The binder, a nanobody, covered a surface of a bacterial SnoaL-like domain-containing protein formed mainly by β-strands and the C-terminal tail, where a hydrophobic patch lay beside several charged side chains. All structures and binding changes described here were computed predictions, not measurements.

Target sequence: MSGKVPAARQELITGFYAAFNRRDLDALLGALTADVVWPDGSKGGSLSGTDEVRDHWTRQWAQSNPSFVPTGFRPEKDGRVAVLVRQVVKDKAGATLSEGQVIHVYRFAEDLVSEMEIREI

Starting binder sequence: EVQLLESGGGEVQPGGSLRLSCAASGFTISGQAMSWYRQAPGKQREWVSTITRRDETFYAESVKGRFTISRDNAKNTLYLQMSSLRAEDTAVYYCATFMSVGGGRSRNLLRYWGQGTLVTVKP

Predicted complex (target, then binder):
Amino acid sequence: MSGKVPAARQELITGFYAAFNRRDLDALLGALTADVVWPDGSKGGSLSGTDEVRDHWTRQWAQSNPSFVPTGFRPEKDGRVAVLVRQVVKDKAGATLSEGQVIHVYRFAEDLVSEMEIREI
Amino acid sequence: EVQLLESGGGEVQPGGSLRLSCAASGFTISGQAMSWYRQAPGKQREWVSTITRRDETFYAESVKGRFTISRDNAKNTLYLQMSSLRAEDTAVYYCATFMSVGGGRSRNLLRYWGQGTLVTVKP
């Protein structure tokens, strides 16, 4: 069964995006390791730890209305999980600023996300 | 002018196989993510499979293990090898490409579709 991500892992990731889309910050932060590494998408650098990630999402949600729907899952050779994601970003007035697909690559420590990387499709 | 032309559809018995082709012109498929979608009568168009610029492949759970996406860059052609076909695979199959037109604020925009090719799996 190489080439498959376990159903439980897919459900965990799907729930993470659902929490993001409803702005459930407690659920999101609870799914991350304390030392999580998360991308700073605007600069190409990274954020370290849940406090920086919280601040990042809070600023992001103040400026725009992003949403994500996972459509496909692929295991990486190094144990990470690549997710094909449909991304829609709207402004605060509801107008679409961008729409497309990206790849999010997750590393897990047990059931918690320890790293995420954004990869172009 | 970008064009995508699907072919290879037809009728097949359950458990059978078909290979769909998508001939591309007006661009080079090796530089693009390419996808297959399908639409059954009365249903929304649904994603089936994607191959990225790096040849990473993704599959909908309903087709994983039965369908294989691939491409032949020399022929500028995308393929979908379908096996173990089931009645629920009956649909018009479309190939599609994603093209980005922006720079630092770039967006992936699903821009081009083929006309589709009909696959019918007999009951």
């Amino acid at each position: 069964m190489s080439g498959k991500v376990p159903a439980a892992r897919q459900e965990l990731i799907t729930g993470f995006y659902a929490a993001f889309n409803r702005r459930d910050l407690d659920a999101l932060l609870g799914a991350l390791t304390a030392d999580v590494v998360w991308p700073d998408g605007s600069k190409g650098g990274s954020l370290s730890g849940t406090d920086e990630v919280r601040d990042h999402w809070t600023r992001q949600w103040a400026q725009s209305n992003p949403s994500f729907v996972p459509t496909g899952f692929r295991p990486e050779k190094d144990g990470r999980v690549a997710v094909l994601v449909r991304q829609v970003v709207k402004d605060k007035a509801g107008a679409t600023l961008s729409e497309g697909q990206v790849i999010h690559v997750y590393r897990f420590a047990e059931d918690l996300v320890s790293e995420m990387e954004i990869r172009e499709i | 002018e970008v064009q995508l032309l699907e072919s290879g559809g037809g009728e097949v018995q359950p458990g059978g196989s078909l290979r769909l082709s998508c001939a591309a012109s007006g661009f080079t498929i090796s530089g693009q993510a390419m996808s297959w979608y399908r639409q059954a009568p009365g249903k929304q168009r649904e994603w089936v499979s994607t191959i990225t610029r790096r040849d990473e492949t993704f599959y909908a759970e309903s087709v994983k293990g039965r369908f294989t996406i691939s491409r032949d860059n020399a022929k500028n052609t995308l393929y979908l090898q379908m096996s173990s076909l089931r009645a629920e695979d009956t649909a018009v199959y479309y190939c599609a490409t994603f093209m980005s037109v922006g720079g630092g604020r770039s967006r992936n925009l699903l821009r081009y579709w083929g006309q589709g090719t009909l696959v019918t799996v007999k009951p």

Residues were numbered sequentially along each chain, not by an antibody scheme. In the starting model, binder F58 in CDR2 lay against target G72, F73, R74, A82, L84 and I103, with binder W47 and T50 also meeting L84. Binder A33 and T52 rested on the target's terminal I121, and polar CDR2 residues faced target R74, R119 and E120. Each variant carried replacements in the binder and was compared with the baseline, the best design up to that point.

## Variant 1

With G102R/R107S, the modelled complex seemed about as tightly bound as the starting one. Both positions lay in CDR3. Binder residue 102 made no lasting contact as glycine or arginine, and residue 107 only grazed the target around S98 and E99 in either form, consistent with the unchanged prediction. The starting design remained the baseline.

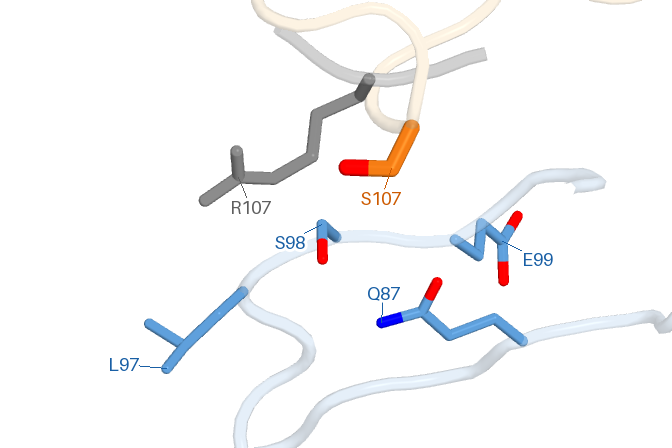
R107S is shown with target Q87, L97, S98 and E99, with the old side chain in gray, the new one in orange and target residues in blue. Here and below, any dashes link polar atoms that lie close in one sampled model; the text follows the consensus of the predictions, so the two can differ.

## Variant 2

R54N/E56D/N108V was expected to strengthen the complex. In CDR2, N54 gave up the arginine's contacts with target R119 and E120, and the shorter D56 formed a salt bridge with target R74 instead of R119. In CDR3, V108 lost a marginal contact with target E99, while binder L109 settled against E99 and binder R111 paired with its charge. Closer CDR3 engagement may have explained the gain. All three replacements entered the baseline.

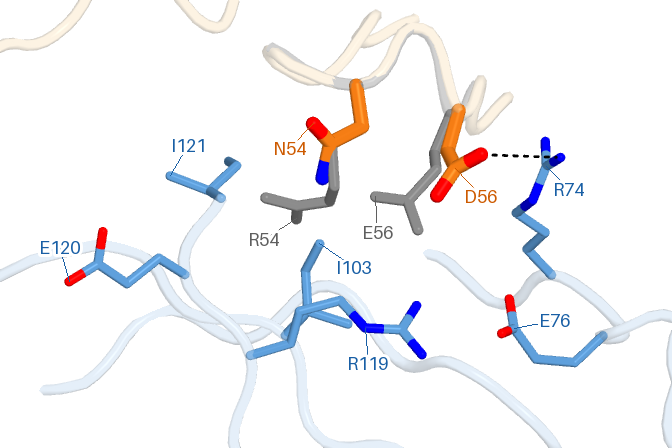
E56D and R54N are shown with target R74, E76, R119 and E120.

## Variant 3

The D56E/R107S variant was predicted to bind more strongly than the baseline. The longer E56 again reached target R119, giving up the salt bridge to R74. Binder S107 kept the main-chain hydrogen bond that R107 made with target L97 in the baseline, and added contact with S98. Binder R53 lost its salt bridge to target E120, and binder L109 left target G100. Either replacement could have supplied the gain, and both were carried forward.

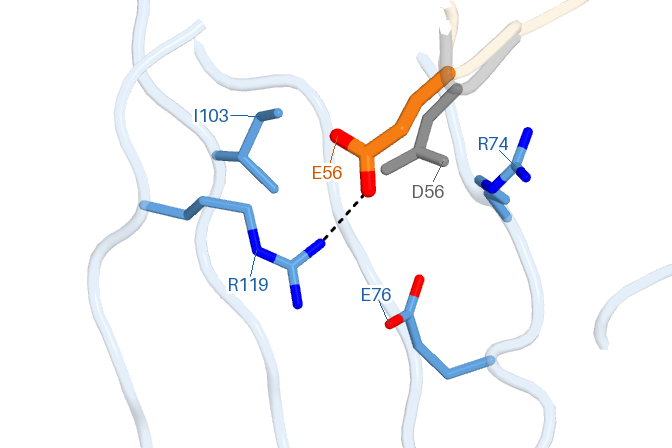
D56E is shown with target R74, E76, I103 and R119.

## Variant 4

N54R/G102R gave a gain in predicted affinity. Unlike the asparagine, the restored R54 lay along target R119, despite their like charges, and hydrogen-bonded to the E120 backbone. Binder residue 102 still had no stable contact. Binder R53 recovered its salt bridge to target E120 but packed less against I121, binder L109 returned to target G100, and binder S106 traded a hydrogen bond to target L97 for packing. This variant became the baseline.

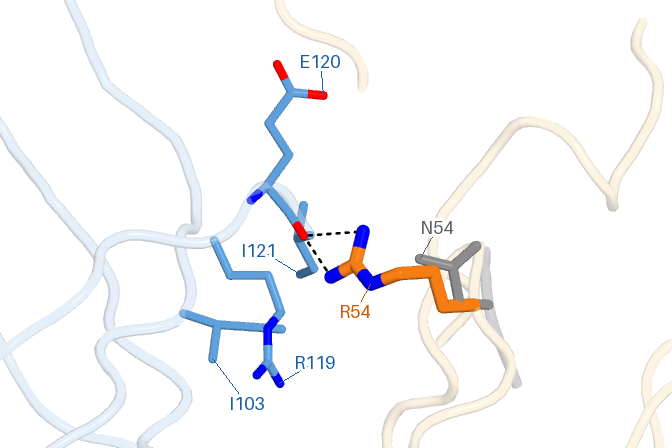
N54R is shown with target I103, R119, E120 and I121.

## Variant 5

With F98W/S100P, the modelled complex seemed much more loosely bound. In CDR3, F98 had only brushed target Q101, whereas the larger W98 pressed against E99 and G100. Binder P100 lost the serine's slight contact with target E99. The main-chain pairing of binder S107 with target L97 gave way to a different hydrogen bond, and binder S106 and L109 lost packing. Added bulk or proline's rigidity may have distorted the loop.

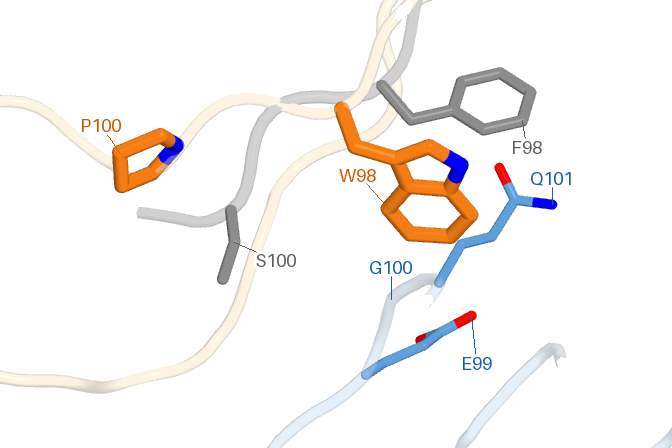
F98W and S100P are shown with target E99, G100 and Q101.

## Variant 6

E56Y/F98Q/S107K was expected to weaken the complex greatly. Binder Y56 still touched target R74 but, being neutral, could not keep the salt bridge to R119. Binder Q98 hydrogen-bonded to the target Q101 backbone, and binder K107 exchanged the pairing with target L97 for a salt bridge to E120. The binder shifted, separating its W47 from target G72 and its T50 from target L84. The new polar contacts apparently did not compensate.

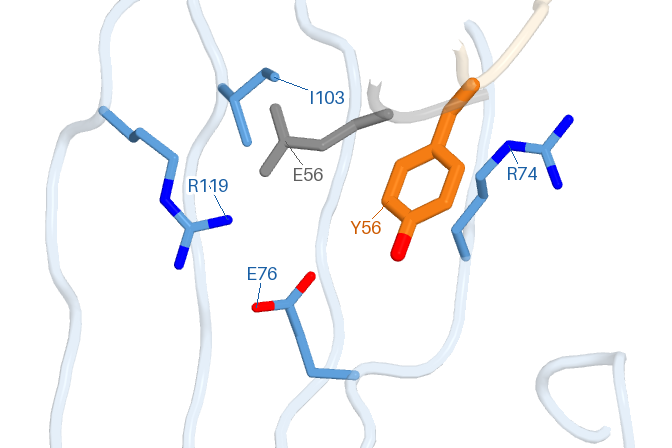
E56Y is shown with target R74, E76, I103 and R119.

## Variant 7

The T50N/L109K variant was predicted to bind far less strongly than the baseline. Binder T50 had contacted target L84, and binder L109 had covered target E99 and G100. More polar side chains may have suited these packing roles poorly, but the binder could not be placed reliably, so its new contacts were unknown.

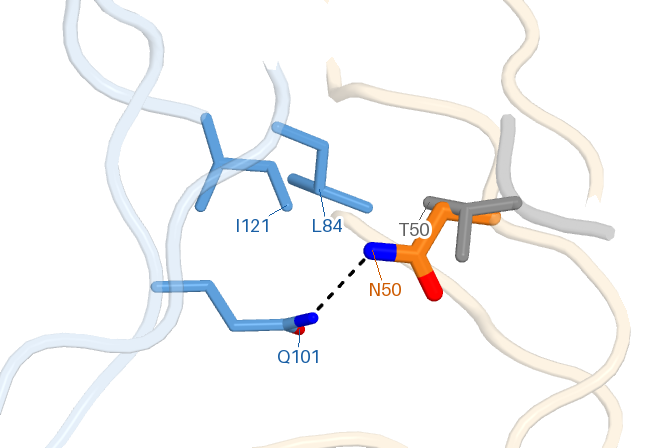
T50N is shown with target L84, Q101 and I121.

## Variant 8

T50V/R53D/E56D gave a large loss in predicted affinity, and no dependable binding arrangement emerged. Binder R53 had paired with target E120, so an aspartate there plausibly turned attraction into repulsion. That effect could not be separated from removing the binder's hydroxyl beside target L84 or shortening the acid that had reached target R119.

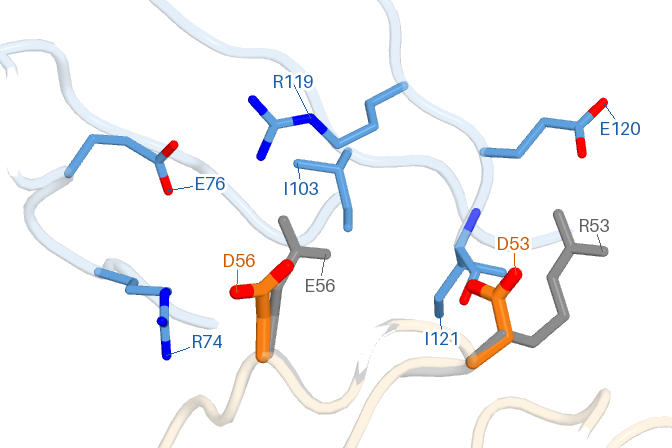
E56D and R53D, laid onto the baseline pose, are shown with target R74, E76, R119 and E120.

## Variant 9

With R54D/L109R, the computed complex appeared far looser. Binder D54 made none of the arginine's contacts with target R119 and E120, and binder R109 kept target E99 but lost G100. Binder S106 and S107 also lost their hold on target L97. Both an acid introduced near target E120 and a loosened CDR3 could have contributed.

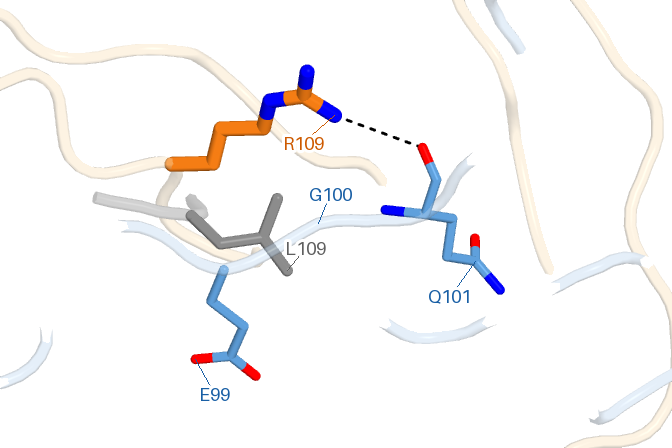
L109R is shown with target E99, G100 and Q101.

## Variant 10

R53K/T57A/L109R was expected to weaken the complex substantially. Binder K53 and A57 kept their main-chain hydrogen bonds to target I121 and R74, respectively, but lost the salt bridge to E120 and the side-chain bond to R74. Binder R109 only skimmed the surface that leucine had covered, and binder S107 again lost its pairing with target L97. The resemblance to variant 9 suggested that L109R unsettled CDR3.

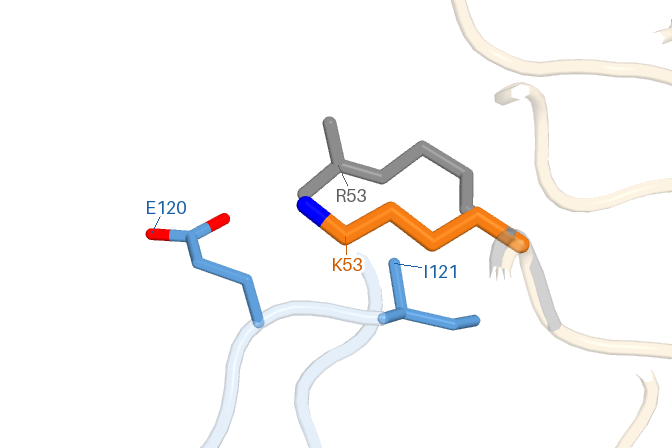
R53K is shown with target E120 and I121.

## Variant 11

The E56D/F98Q variant was predicted to bind less strongly than the baseline. Binder D56 switched its salt bridge from target R119 to R74, while binder Q98, S35 and T50 formed hydrogen bonds with target Q101. As in variant 6, the binder moved and lost packing at target G72 and L84. Because both variants carried F98Q, the glutamine may have drawn the binder into a less favorable position.

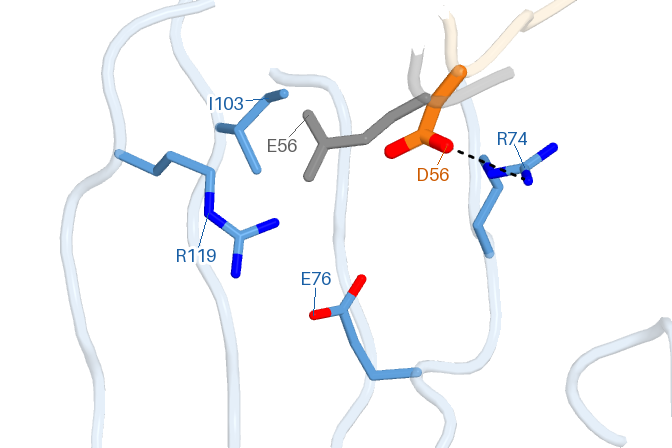
E56D is shown with target R74, E76, I103 and R119.

## Variant 12

F58W/S107M gave a steep drop in predicted affinity. Binder W58 touched the same target residues as the phenylalanine, but the binder shifted, and its W47 and T50 parted from target G72 and L84. Binder M107 lost the main-chain bond to target L97. The larger ring may have fitted the patch only by displacing its neighbors, although the CDR3 change could also have been responsible.

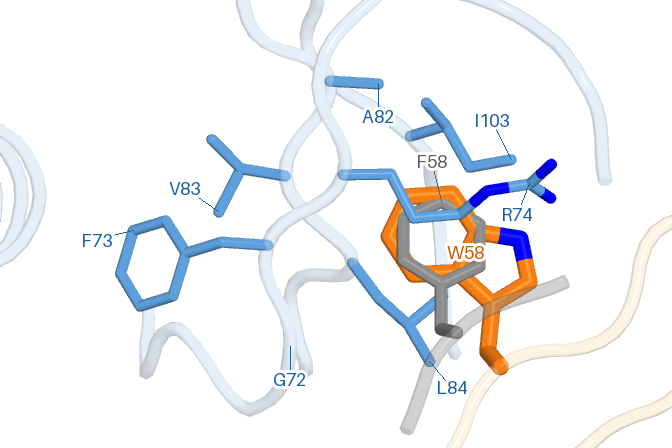
F58W is shown with target G72, F73, R74, A82, V83, L84 and I103.

## Variant 13

With F98L/R111Y, the modelled complex seemed much less tightly bound. Binder L98 made fuller contact with target Q101 than the phenylalanine had, whereas binder Y111 lost the salt bridge to target E99 and found no stable partner. Loss of that charge pair was the simplest explanation, though a cost from replacing F98 could not be excluded.

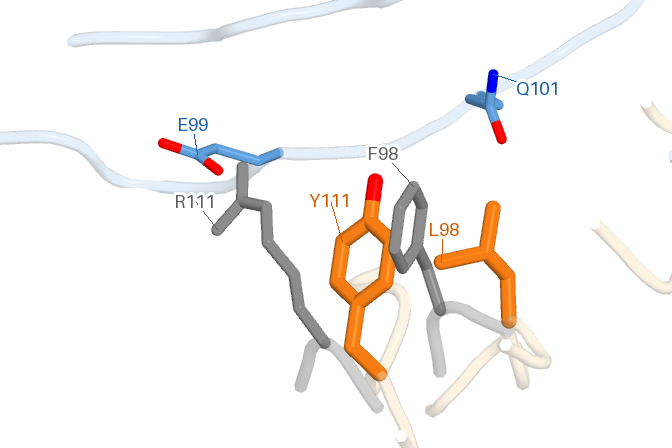
F98L and R111Y are shown with target E99 and Q101.

## Variant 14

T52V/E56K was expected to weaken the complex severely, and the binder's position became uncertain. Binder E56 had lain against target R74 and paired with R119, so a lysine would probably have been repelled by both. T52V also removed a hydroxyl beside target I121, with unknown effect.

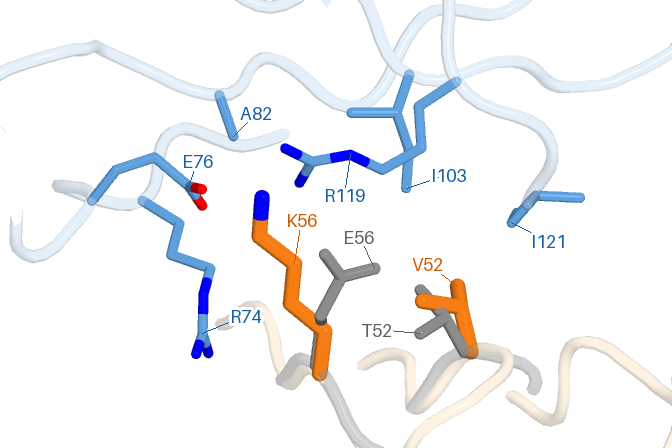
E56K and T52V, laid onto the baseline pose, are shown with target R74, E76, R119 and I121.

## Variant 15

The R53K/R54G/T57A variant was predicted to bind about as strongly as the baseline, which was retained. Side-chain interactions with target E120, R119 and R74 disappeared, but binder K53 and A57 preserved their main-chain bonds to target I121 and R74. The original side chains thus appeared dispensable here. Variant 10 had shared R53K/T57A, which pointed further toward L109R as the source of its loss.

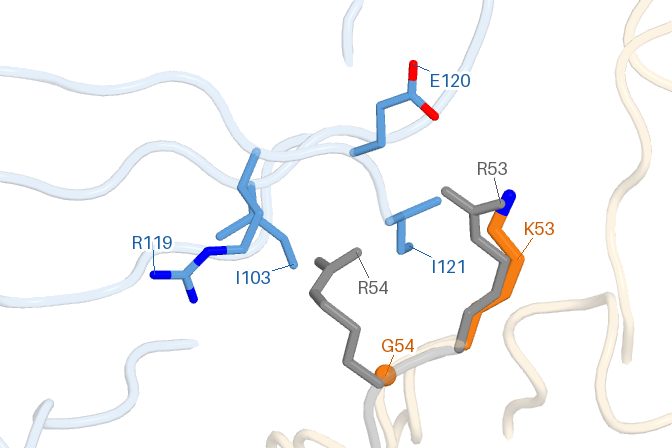
R53K and R54G are shown with target I103, R119, E120 and I121.

## Variant 16

A33R/T50I/F58I gave a large loss in predicted affinity and no trustworthy model of the complex. The original binder residues had all met hydrophobic parts of the target: A33 at I121, T50 at L84 and F58 across the central patch. Crowding at the first two sites and loss of the flat aromatic ring were all plausible causes.

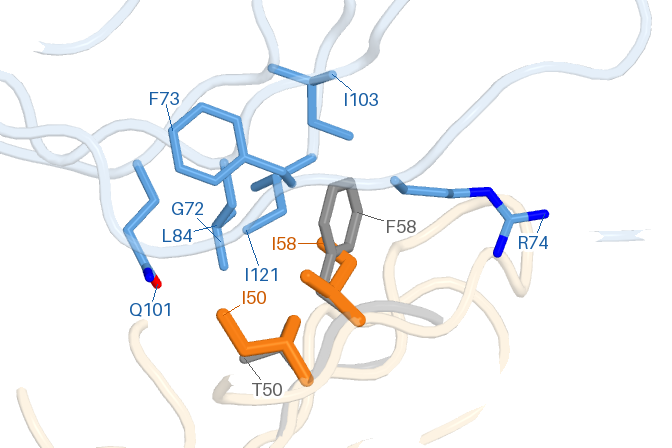
F58I and T50I, laid onto the baseline pose, are shown with target G72, F73, L84 and I103.

## Variant 17

With R54K/T57F/F58R, the computed complex seemed far more loosely bound, and its contacts could not be assigned. F58R introduced a positive charge where the binder had covered hydrophobic surface beside target R74, and T57F added bulk next to it. R54K seemed a less likely cause, since even glycine had been tolerated there in variant 15.

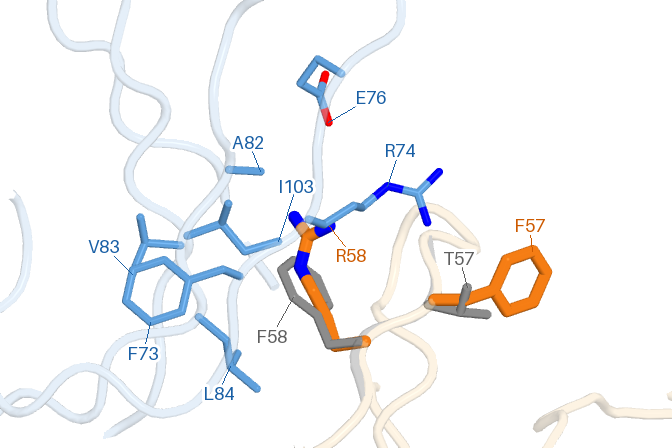
F58R and T57F, laid onto the baseline pose, are shown with target F73, R74, L84 and I103.

## Variant 18

R54G/L109Y was expected to weaken the complex greatly. Binder G54 lost the contacts with target R119 and E120, as it had without evident cost in variant 15. Binder Y109 still covered target E99 and G100, but binder S106 and S107 lost their packing and main-chain bond with target L97. The bulkier tyrosine may therefore have displaced the adjoining stretch of CDR3.

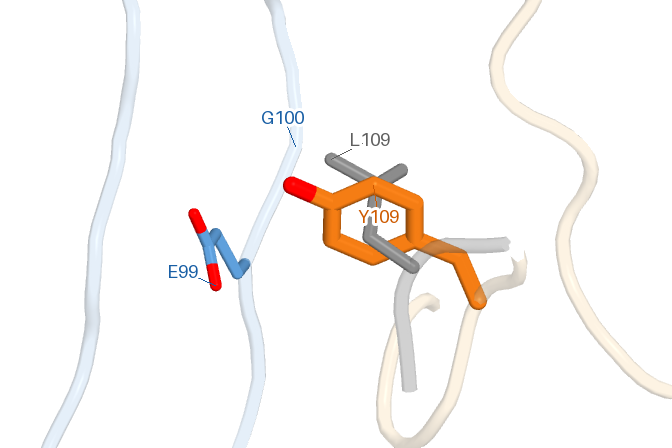
L109Y is shown with target E99 and G100.

## Final design and target preferences

Variant 4 was the best design overall, with far stronger predicted binding than the start.

Final binder sequence: EVQLLESGGGEVQPGGSLRLSCAASGFTISGQAMSWYRQAPGKQREWVSTITRRDETFYAESVKGRFTISRDNAKNTLYLQMSSLRAEDTAVYYCATFMSVRGGRSSVLLRYWGQGTLVTVKP

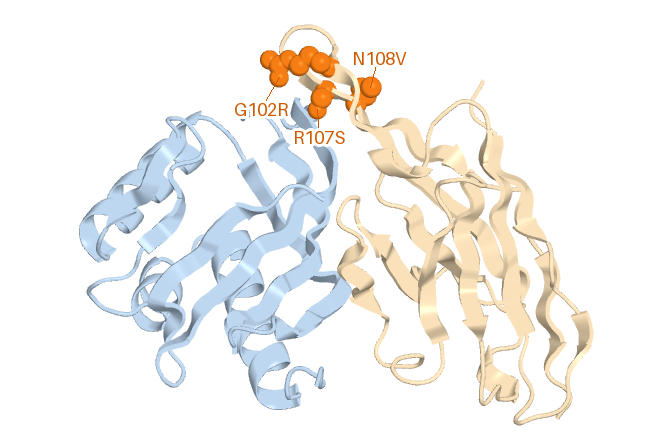
The final complex is shown with the target in pale blue, the binder in pale orange and side chains differing from the start as orange spheres.

The net change was G102R/R107S/N108V, because positions 54 and 56 had reverted. Since G102R/R107S alone left the prediction about unchanged, N108V made the difference in that background. Binder V108 had no stable target contact, so its effect was presumably indirect, perhaps through the shape of CDR3.

The predictions favored a binder with phenylalanine at position 58 on the target patch around A82, L84 and I103, supported by binder W47 and small residues at 33, 50 and 52. They favored an acid at binder position 56, with glutamate reaching target R119, and arginine at 111 opposite target E99. At binder positions 53 and 57, main-chain hydrogen bonds appeared to matter more than the side-chain contacts. In CDR3, the preferred combination was F98, S107, V108 and L109, with the serine's backbone paired to target L97. Judging from combined replacements, the predictions disfavored reversing the charge at binder position 53 or 56, replacing T50, F58 or F98, and placing a charged or aromatic residue at 109. New contacts did not make up for a shift on the hydrophobic patch or for loss of the backbone pairing with target L97.